The target was the mobile domain of a PEP-utilising enzyme from Clostridia: MNCDGCKARKESEICKGRTAVLGCAEGKARVIMNSNEYAEVEEKEIIITPMTEPDSIGAIHKSAGVITDRGGVLCHAAIVCREIGKPCIVGTSNATKVLRNGDNIKICTKYGKVYKID

The starting design was an 81-residue minibinder: QSRRDRRRAARFIYRFIRRNRGLGGPRRRWSRRFRRDVIRPLRRIRFDPEHVEDLEENNRQYRDFEAFASFMRAVIRYLLQ

Backbone model:
């Protein structure tokens, strides 16, 4: 997936963080606040969560990308996503507060930005 | 100066991991593979306070030592490449 298309639409940045893994992803947001919700993640969804944990691995594999509120370059999400090649932005502070399940979003990891799309 | 700071950081992280892994008892002695692949390389890693926060949280998250060891090998791969 190529980030070159990120500029072609009317998109507003909704949050920003630190890029852990380069890549572009587009899909519906899946906001996960509790560990028992990971089983609900569907393929092509983008995981939005305060932080990932060891039990998240299956969901991360299914996802198109991962966005976290907390964490730096050595946090669980950053390391796991790097190992499996999943686009990932960490440390957004507020992604779980500004996004809702089903929001259509695009992530452009080159700049660490998350866009809500129509 | 920068080199001395890195050595201090590595020793801090080594002691942090050793003291915070209570899953199998204190003695243990970590495996030869774990020492070679994780503990020794940590002595070369540049200390950064942000790294410590992540590592402390990672250590809290893992209950199974082999899963933690695998994760830490990935951390080392990232930091030393």
């Amino acid at each position: 997936m190529n980030c070159d298309g990120c500029k072609a639409r009317k998109e507003s940045e909704i949050c920003k963080g630190r890029t852990a893994v380069l890549g572009c992803a587009e899909g519906k947001a899946r906001v996960i606040m509790n560990s028992n919700e990971y089983a609900e993640v569907e393929e092509k969804e983008i995981i939005i969560t305060p932080m990932t944990e060891p039990d998240s691995i299956g969901a991360i594999h299914k996802s198109a990308g991962v966005i976290t509120d907390r964490g730096g370059v050595l946090c669980h999400a950053a390391i796991v996503c790097r190992e499996i090649g999943k686009p990932c932005i960490v440390g957004t502070s507020n992604a779980t507060k500004v996004l809702r399940n089903g929001d259509n979003i695009k992530i452009c990891t080159k700049y660490g930005k998350v866009y809500k799309i129509d | 100066q920068s080199r001395r700071d890195r050595r201090r950081a590595a020793r801090f992280i080594y002691r942090f991991i050793r003291r915070n892994r209570g899953l199998g008892g204190p003695r243990r002695r970590w495996s030869r593979r774990f020492r070679r692949d994780v503990i020794r390389p940590l002595r070369r890693i540049r200390f950064d306070p942000e790294h410590v926060e992540d590592l402390e949280e990672n250590n809290r998250q893992y209950r199974d030592f082999e899963a933690f060891a695998s994760f830490m090998r990935a951390v080392i791969r990232y930091l030393l490449q």

The site on the target comprised the loop from Gly71 to Cys75, the helical residues His76, Ile79, Val80, Arg82 and Glu83, the stretch from Met51 to Pro54, and Arg18 on a strand. The binder faced it mainly with its third and fourth helices. All structures and outcomes described here were computed, and none was measured in an experiment. Each variant was built on and compared with the running best, initially the starting design.

The first variant had leucine in place of the binder's Tyr78, which lay on the fourth helix against the target's Val73, Leu74, Ile79 and Arg82. Computed binding went down. Leucine reached only Arg82, suggesting that the larger ring was needed to span this mostly nonpolar patch.

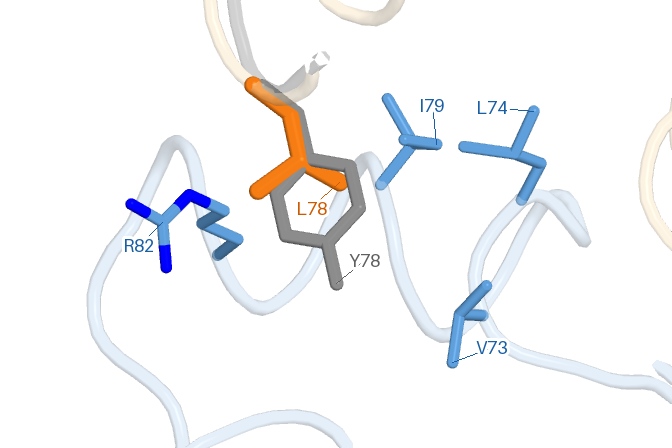
Leucine (orange) in place of Tyr78 (gray), with the target's Val73, Leu74, Ile79 and Arg82 (blue). These views use one predicted model apiece and draw its polar contacts as dashes; the text counts only contacts that most of the models share.

Serine in place of Asp54 was combined with glutamate in place of Val75. Asp54, on the third helix, hydrogen-bonded to the target backbone from Gly72 to Cys75, while Val75, on the fourth, touched the target's Leu74 and Ile79. The predicted effect was strongly negative, and no reliable complex emerged. Lost hydrogen bonds or a charge among nonpolar residues could each have been responsible.

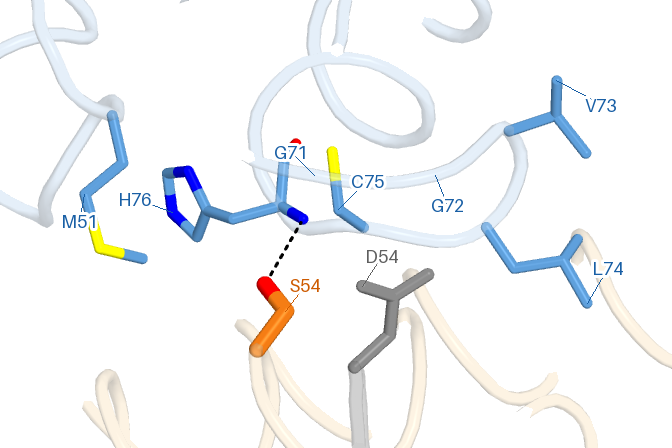
Serine in place of Asp54, beside target residues Gly71 to His76.

Valine was tried in place of Phe71, a fourth-helix residue resting against the target's His76, Ile79 and Val80. This was a much poorer predicted binder, with no dependable placement on the target. Valine was probably too short to fill the ring's space.

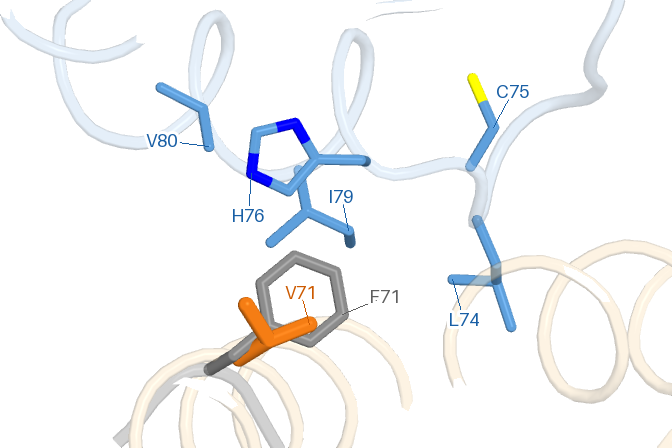
Valine in place of Phe71, near the target's His76, Ile79 and Val80.

Glutamate in place of Phe71 put a charge against the same residues. It was expected to hurt. Glutamate hydrogen-bonded to His76 and touched Ile79, but the binder's Tyr62 lost the target's Pro54, and its Leu79 lost Leu74. The new bond apparently did not repay the lost packing.

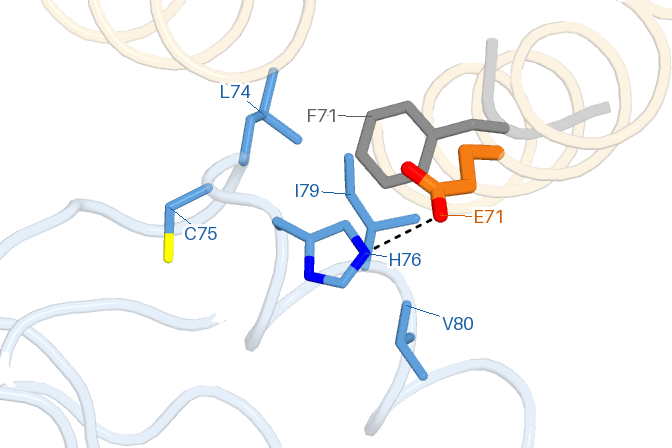
Glutamate in place of Phe71, with the target's His76, Ile79 and Val80.

With histidine in place of Phe71, a smaller, more polar ring faced that surface. Computed binding was essentially unchanged. Histidine still lay against His76 and Ile79, so contact with Val80 seemed dispensable.

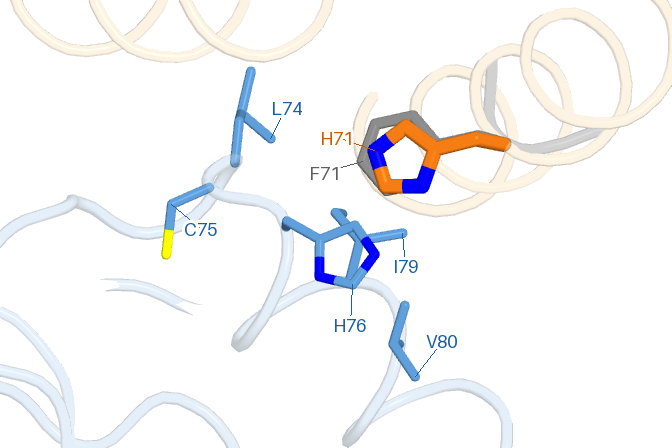
Histidine in place of Phe71, shown with target residues His76, Ile79 and Val80.

Asparagine in place of Asp54 removed the charge from the residue bonded to the target's Gly72 to Cys75 backbone. The edit was predicted to weaken binding greatly. Of those hydrogen bonds, only the one to Gly72 survived. The binder's Gln61 also left Pro54 and its Val75 left Leu74, while its Arg60 met Glu53. A carboxylate accepts hydrogen bonds through both oxygens, and probably suited the loop's backbone NH groups better than an amide.

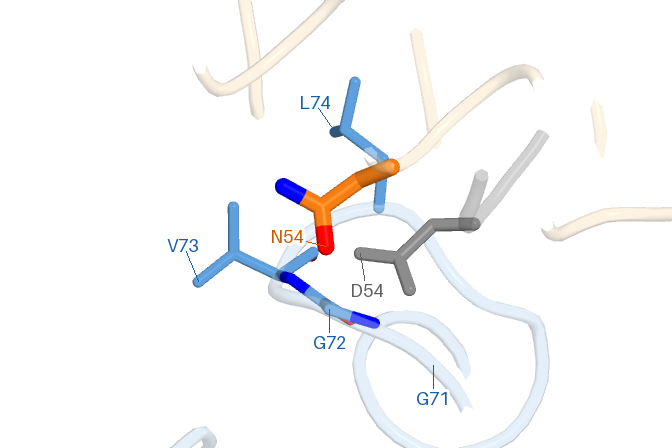
Asparagine in place of Asp54 near target residues Gly71 to Leu74, with the old binder laid onto the new pose.

Another variant carried tryptophan in place of Gln61, a third-helix residue that hydrogen-bonded to the target's Thr52 backbone and touched Glu53 and Pro54. Computed binding rose sharply, and this became the running best. Tryptophan contacted only Pro54, and the binder's Leu79 lost Leu74. Aromatic rings stack well against proline, which may have contributed, although the contacts hardly explained so large a gain.

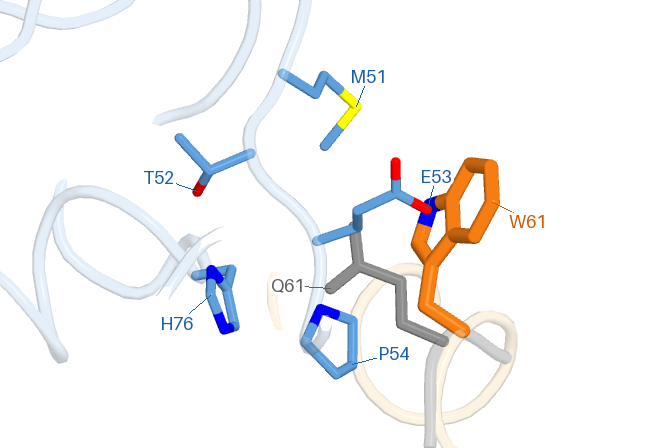
Tryptophan in place of Gln61, beside target residues Met51 to Pro54 and His76.

Arginine in place of Leu55 came with glutamine in place of Asn58, both on the third helix. Leu55 touched the target's Leu74, and Asn58 hydrogen-bonded to the backbone of Leu74 and His76. The pair was expected to hurt severely, and the binder found no credible pose. Either a charge beside Leu74 or an overlong amide might have disrupted the fit.

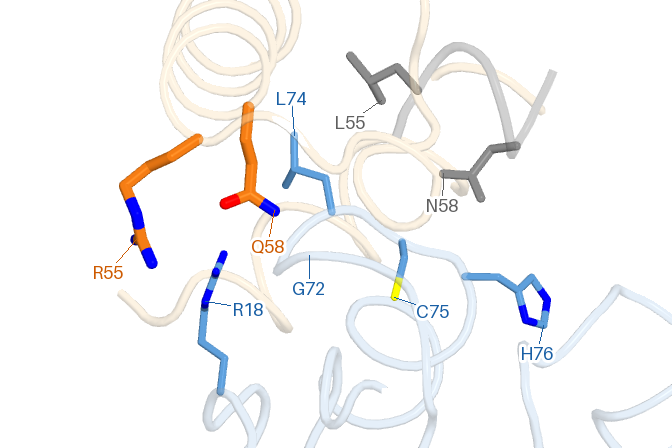
Arginine in place of Leu55 and glutamine in place of Asn58 near the target's Leu74 and His76, with the variant laid onto the earlier design's pose.

Asparagine in place of Glu50 was paired with histidine in place of Asp54. Glu50, on the third helix, formed a salt bridge with the target's Arg18 and touched Gly72, while Asp54 held the loop backbone. The predicted effect was negative. Asn50 made no lasting contact, and His54 lay against Gly71, Gly72 and Cys75 without the hydrogen bonds, a plausible but unisolated cause.

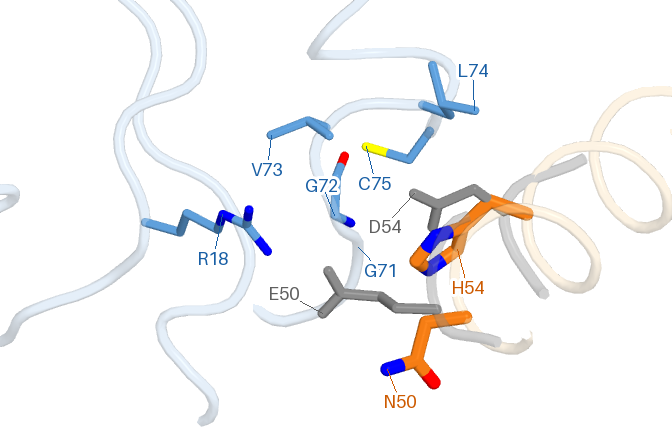
Asparagine in place of Glu50 and histidine in place of Asp54, with the target's Arg18 and Gly71 to Cys75.

The next variant had tryptophan in place of the backbone-bonding Asp54 and threonine in place of Tyr62, a loop residue that touched the target's Pro54 and His76 and hydrogen-bonded to the latter. It was a poorer predicted binder. Trp54 spread over Met51, Arg70 and much of the adjoining loop, Thr62 only grazed Pro54, and Glu50 lost Gly72. Broader packing apparently could not offset the combined losses.

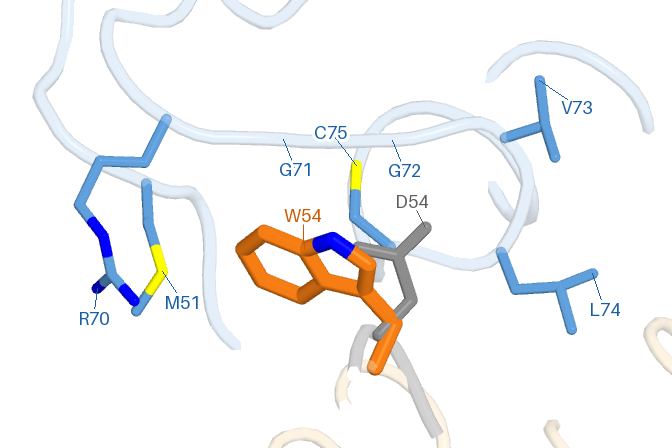
Tryptophan in place of Asp54, with target residues Met51 and Arg70 to Cys75.

Glycine in place of Arg46, a loop residue with no persistent target contact, accompanied glutamine in place of Trp61, which rested on Pro54. Computed binding went up, and both edits entered the running best. Gln61 regained its bond to Thr52 and touched Pro54, while Gly46 stayed clear of the target. The variant differed from the starting design only at position 46, so glycine accounted for the gain over that design. Contacts did not explain it; perhaps glycine eased the loop preceding the third helix.

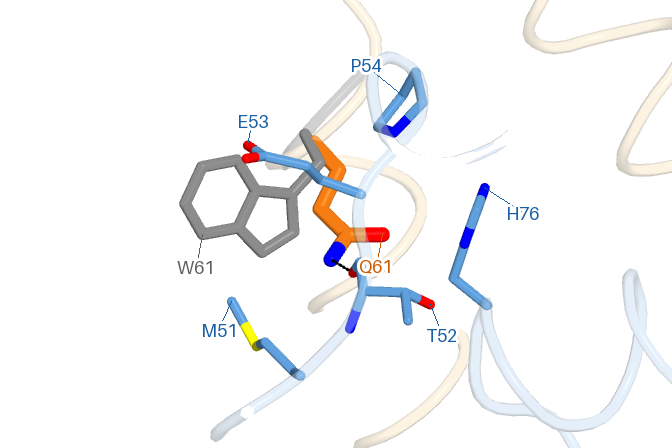
Glutamine in place of Trp61, near target residues Met51 to Pro54 and His76.

Glutamate in place of His51, a third-helix residue touching the target's Leu74, was tested with isoleucine in place of Asn58, which bonded to the backbone of Leu74 and His76. The predicted effect was neutral, and neither edit was kept. Glu51 touched Val73 and Leu74, Ile58 met His76, and Gln61 reached Glu53. New packing may have balanced the lost hydrogen bonds.

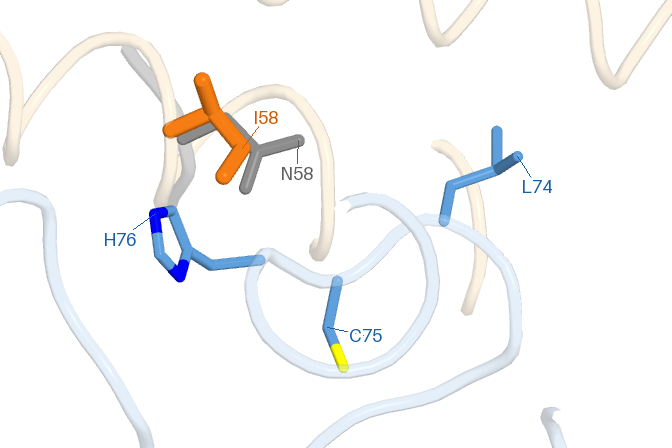
Isoleucine in place of Asn58, with the target's Leu74, Cys75 and His76.

Methionine was put in place of the binder's Leu79, on the fourth helix against the target's Leu74. Computed binding hardly moved. Methionine only brushed Leu74, suggesting that this contact was peripheral.

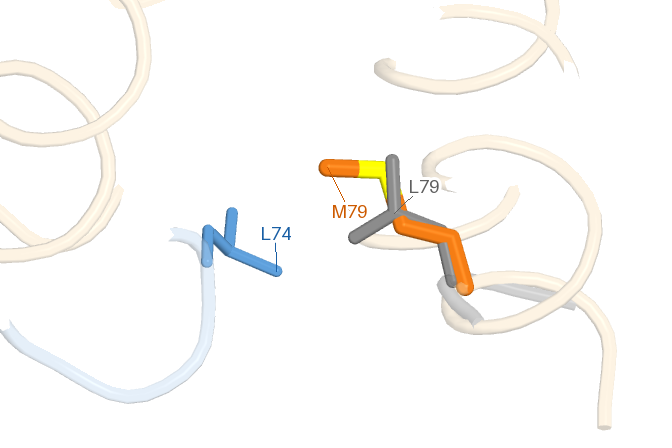
Methionine in place of Leu79, beside the target's Leu74.

Aspartate in place of Glu50 shortened the side chain that reached the target's Arg18 and Gly72. It was expected neither to help nor to hurt. Aspartate held neither contact, so the salt bridge probably contributed little.

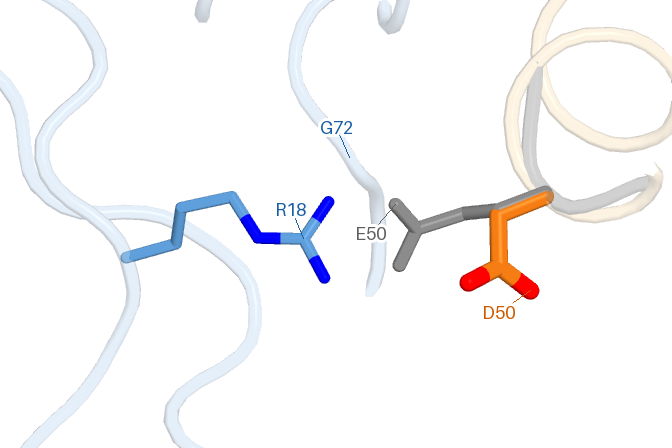
Aspartate in place of Glu50, with the target's Arg18 and Gly72.

Isoleucine in place of Gln61 was combined with lysine in place of Ala74. Gln61 bonded to the target's Thr52 and touched Pro54, and Ala74, on the fourth helix, touched Glu83. The variant was a comparable predicted binder and was not retained. Ile61 lay against Pro54 and His76, and Lys74 against Ile79 and Glu83, possibly compensating for the lost hydrogen bond.

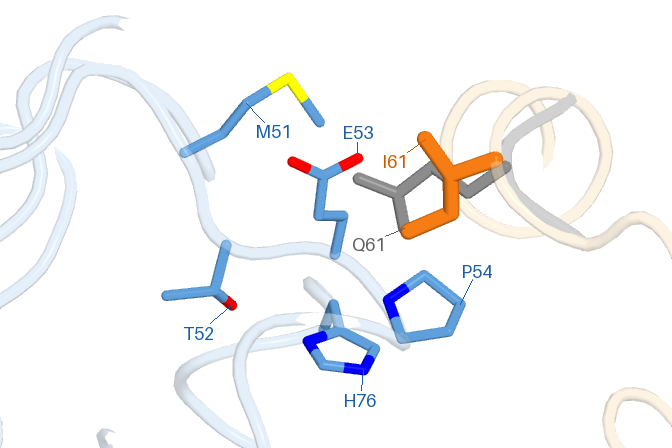
Isoleucine in place of Gln61, shown with target residues Met51 to Pro54 and His76.

Isoleucine in place of Phe71 set a branched side chain against the target's His76, Ile79 and Val80. The edit was predicted to weaken binding. Isoleucine lost His76 and scarcely reached the others, while the binder's Tyr78 lost Ile79 and its Val75 gained Leu74. As with valine, branching close to the backbone probably gave the wrong shape.

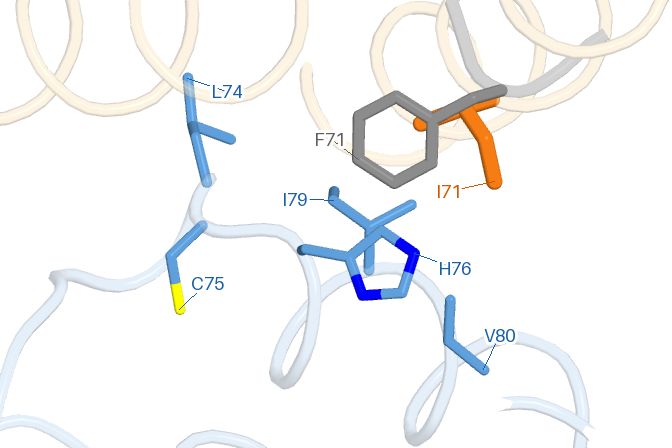
Isoleucine in place of Phe71, near the target's His76, Ile79 and Val80.

Leucine in place of Phe71 offered the same target residues a side chain branched farther out. Computed binding stayed about level. Tyr78 and Val75 changed contacts just as with isoleucine, but leucine remained against His76 and Ile79. Packing against both, as histidine also did, seemed to distinguish the tolerated residues.

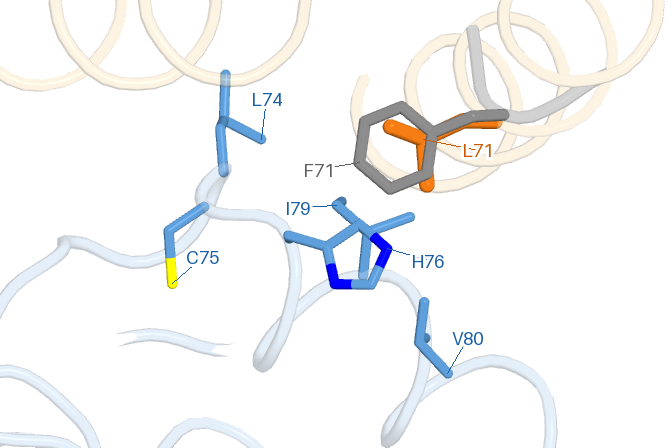
Leucine in place of Phe71, with target residues His76, Ile79 and Val80.

The best design overall was a far better predicted binder than the start, was modelled with a confident interface, and differed only by glycine in place of Arg46: QSRRDRRRAARFIYRFIRRNRGLGGPRRRWSRRFRRDVIRPLRRIGFDPEHVEDLEENNRQYRDFEAFASFMRAVIRYLLQ

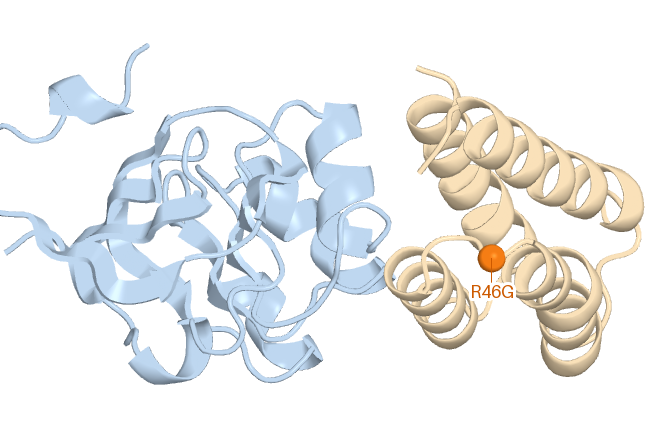
The final complex, with the target in pale blue, the binder in pale orange and the changed position marked by orange spheres.

Against this target, the predictions favored a binder with aspartate at position 54 to hydrogen-bond to the backbone from Gly72 to Cys75, a large ring such as tyrosine at 78 to cover the patch around Leu74 and Ile79, and phenylalanine, histidine or leucine at 71 to pack against His76 and Ile79. Glycine at 46 and tryptophan at 61 each improved computed binding over the start, but were never tested together. Positions 50 and 79 tolerated conservative edits. The predictions argued against asparagine at 54, leucine at 78, and valine, isoleucine or glutamate at 71. They also counseled against charges at 55 and 75 and a small residue at 62, although those edits were tested only in pairs.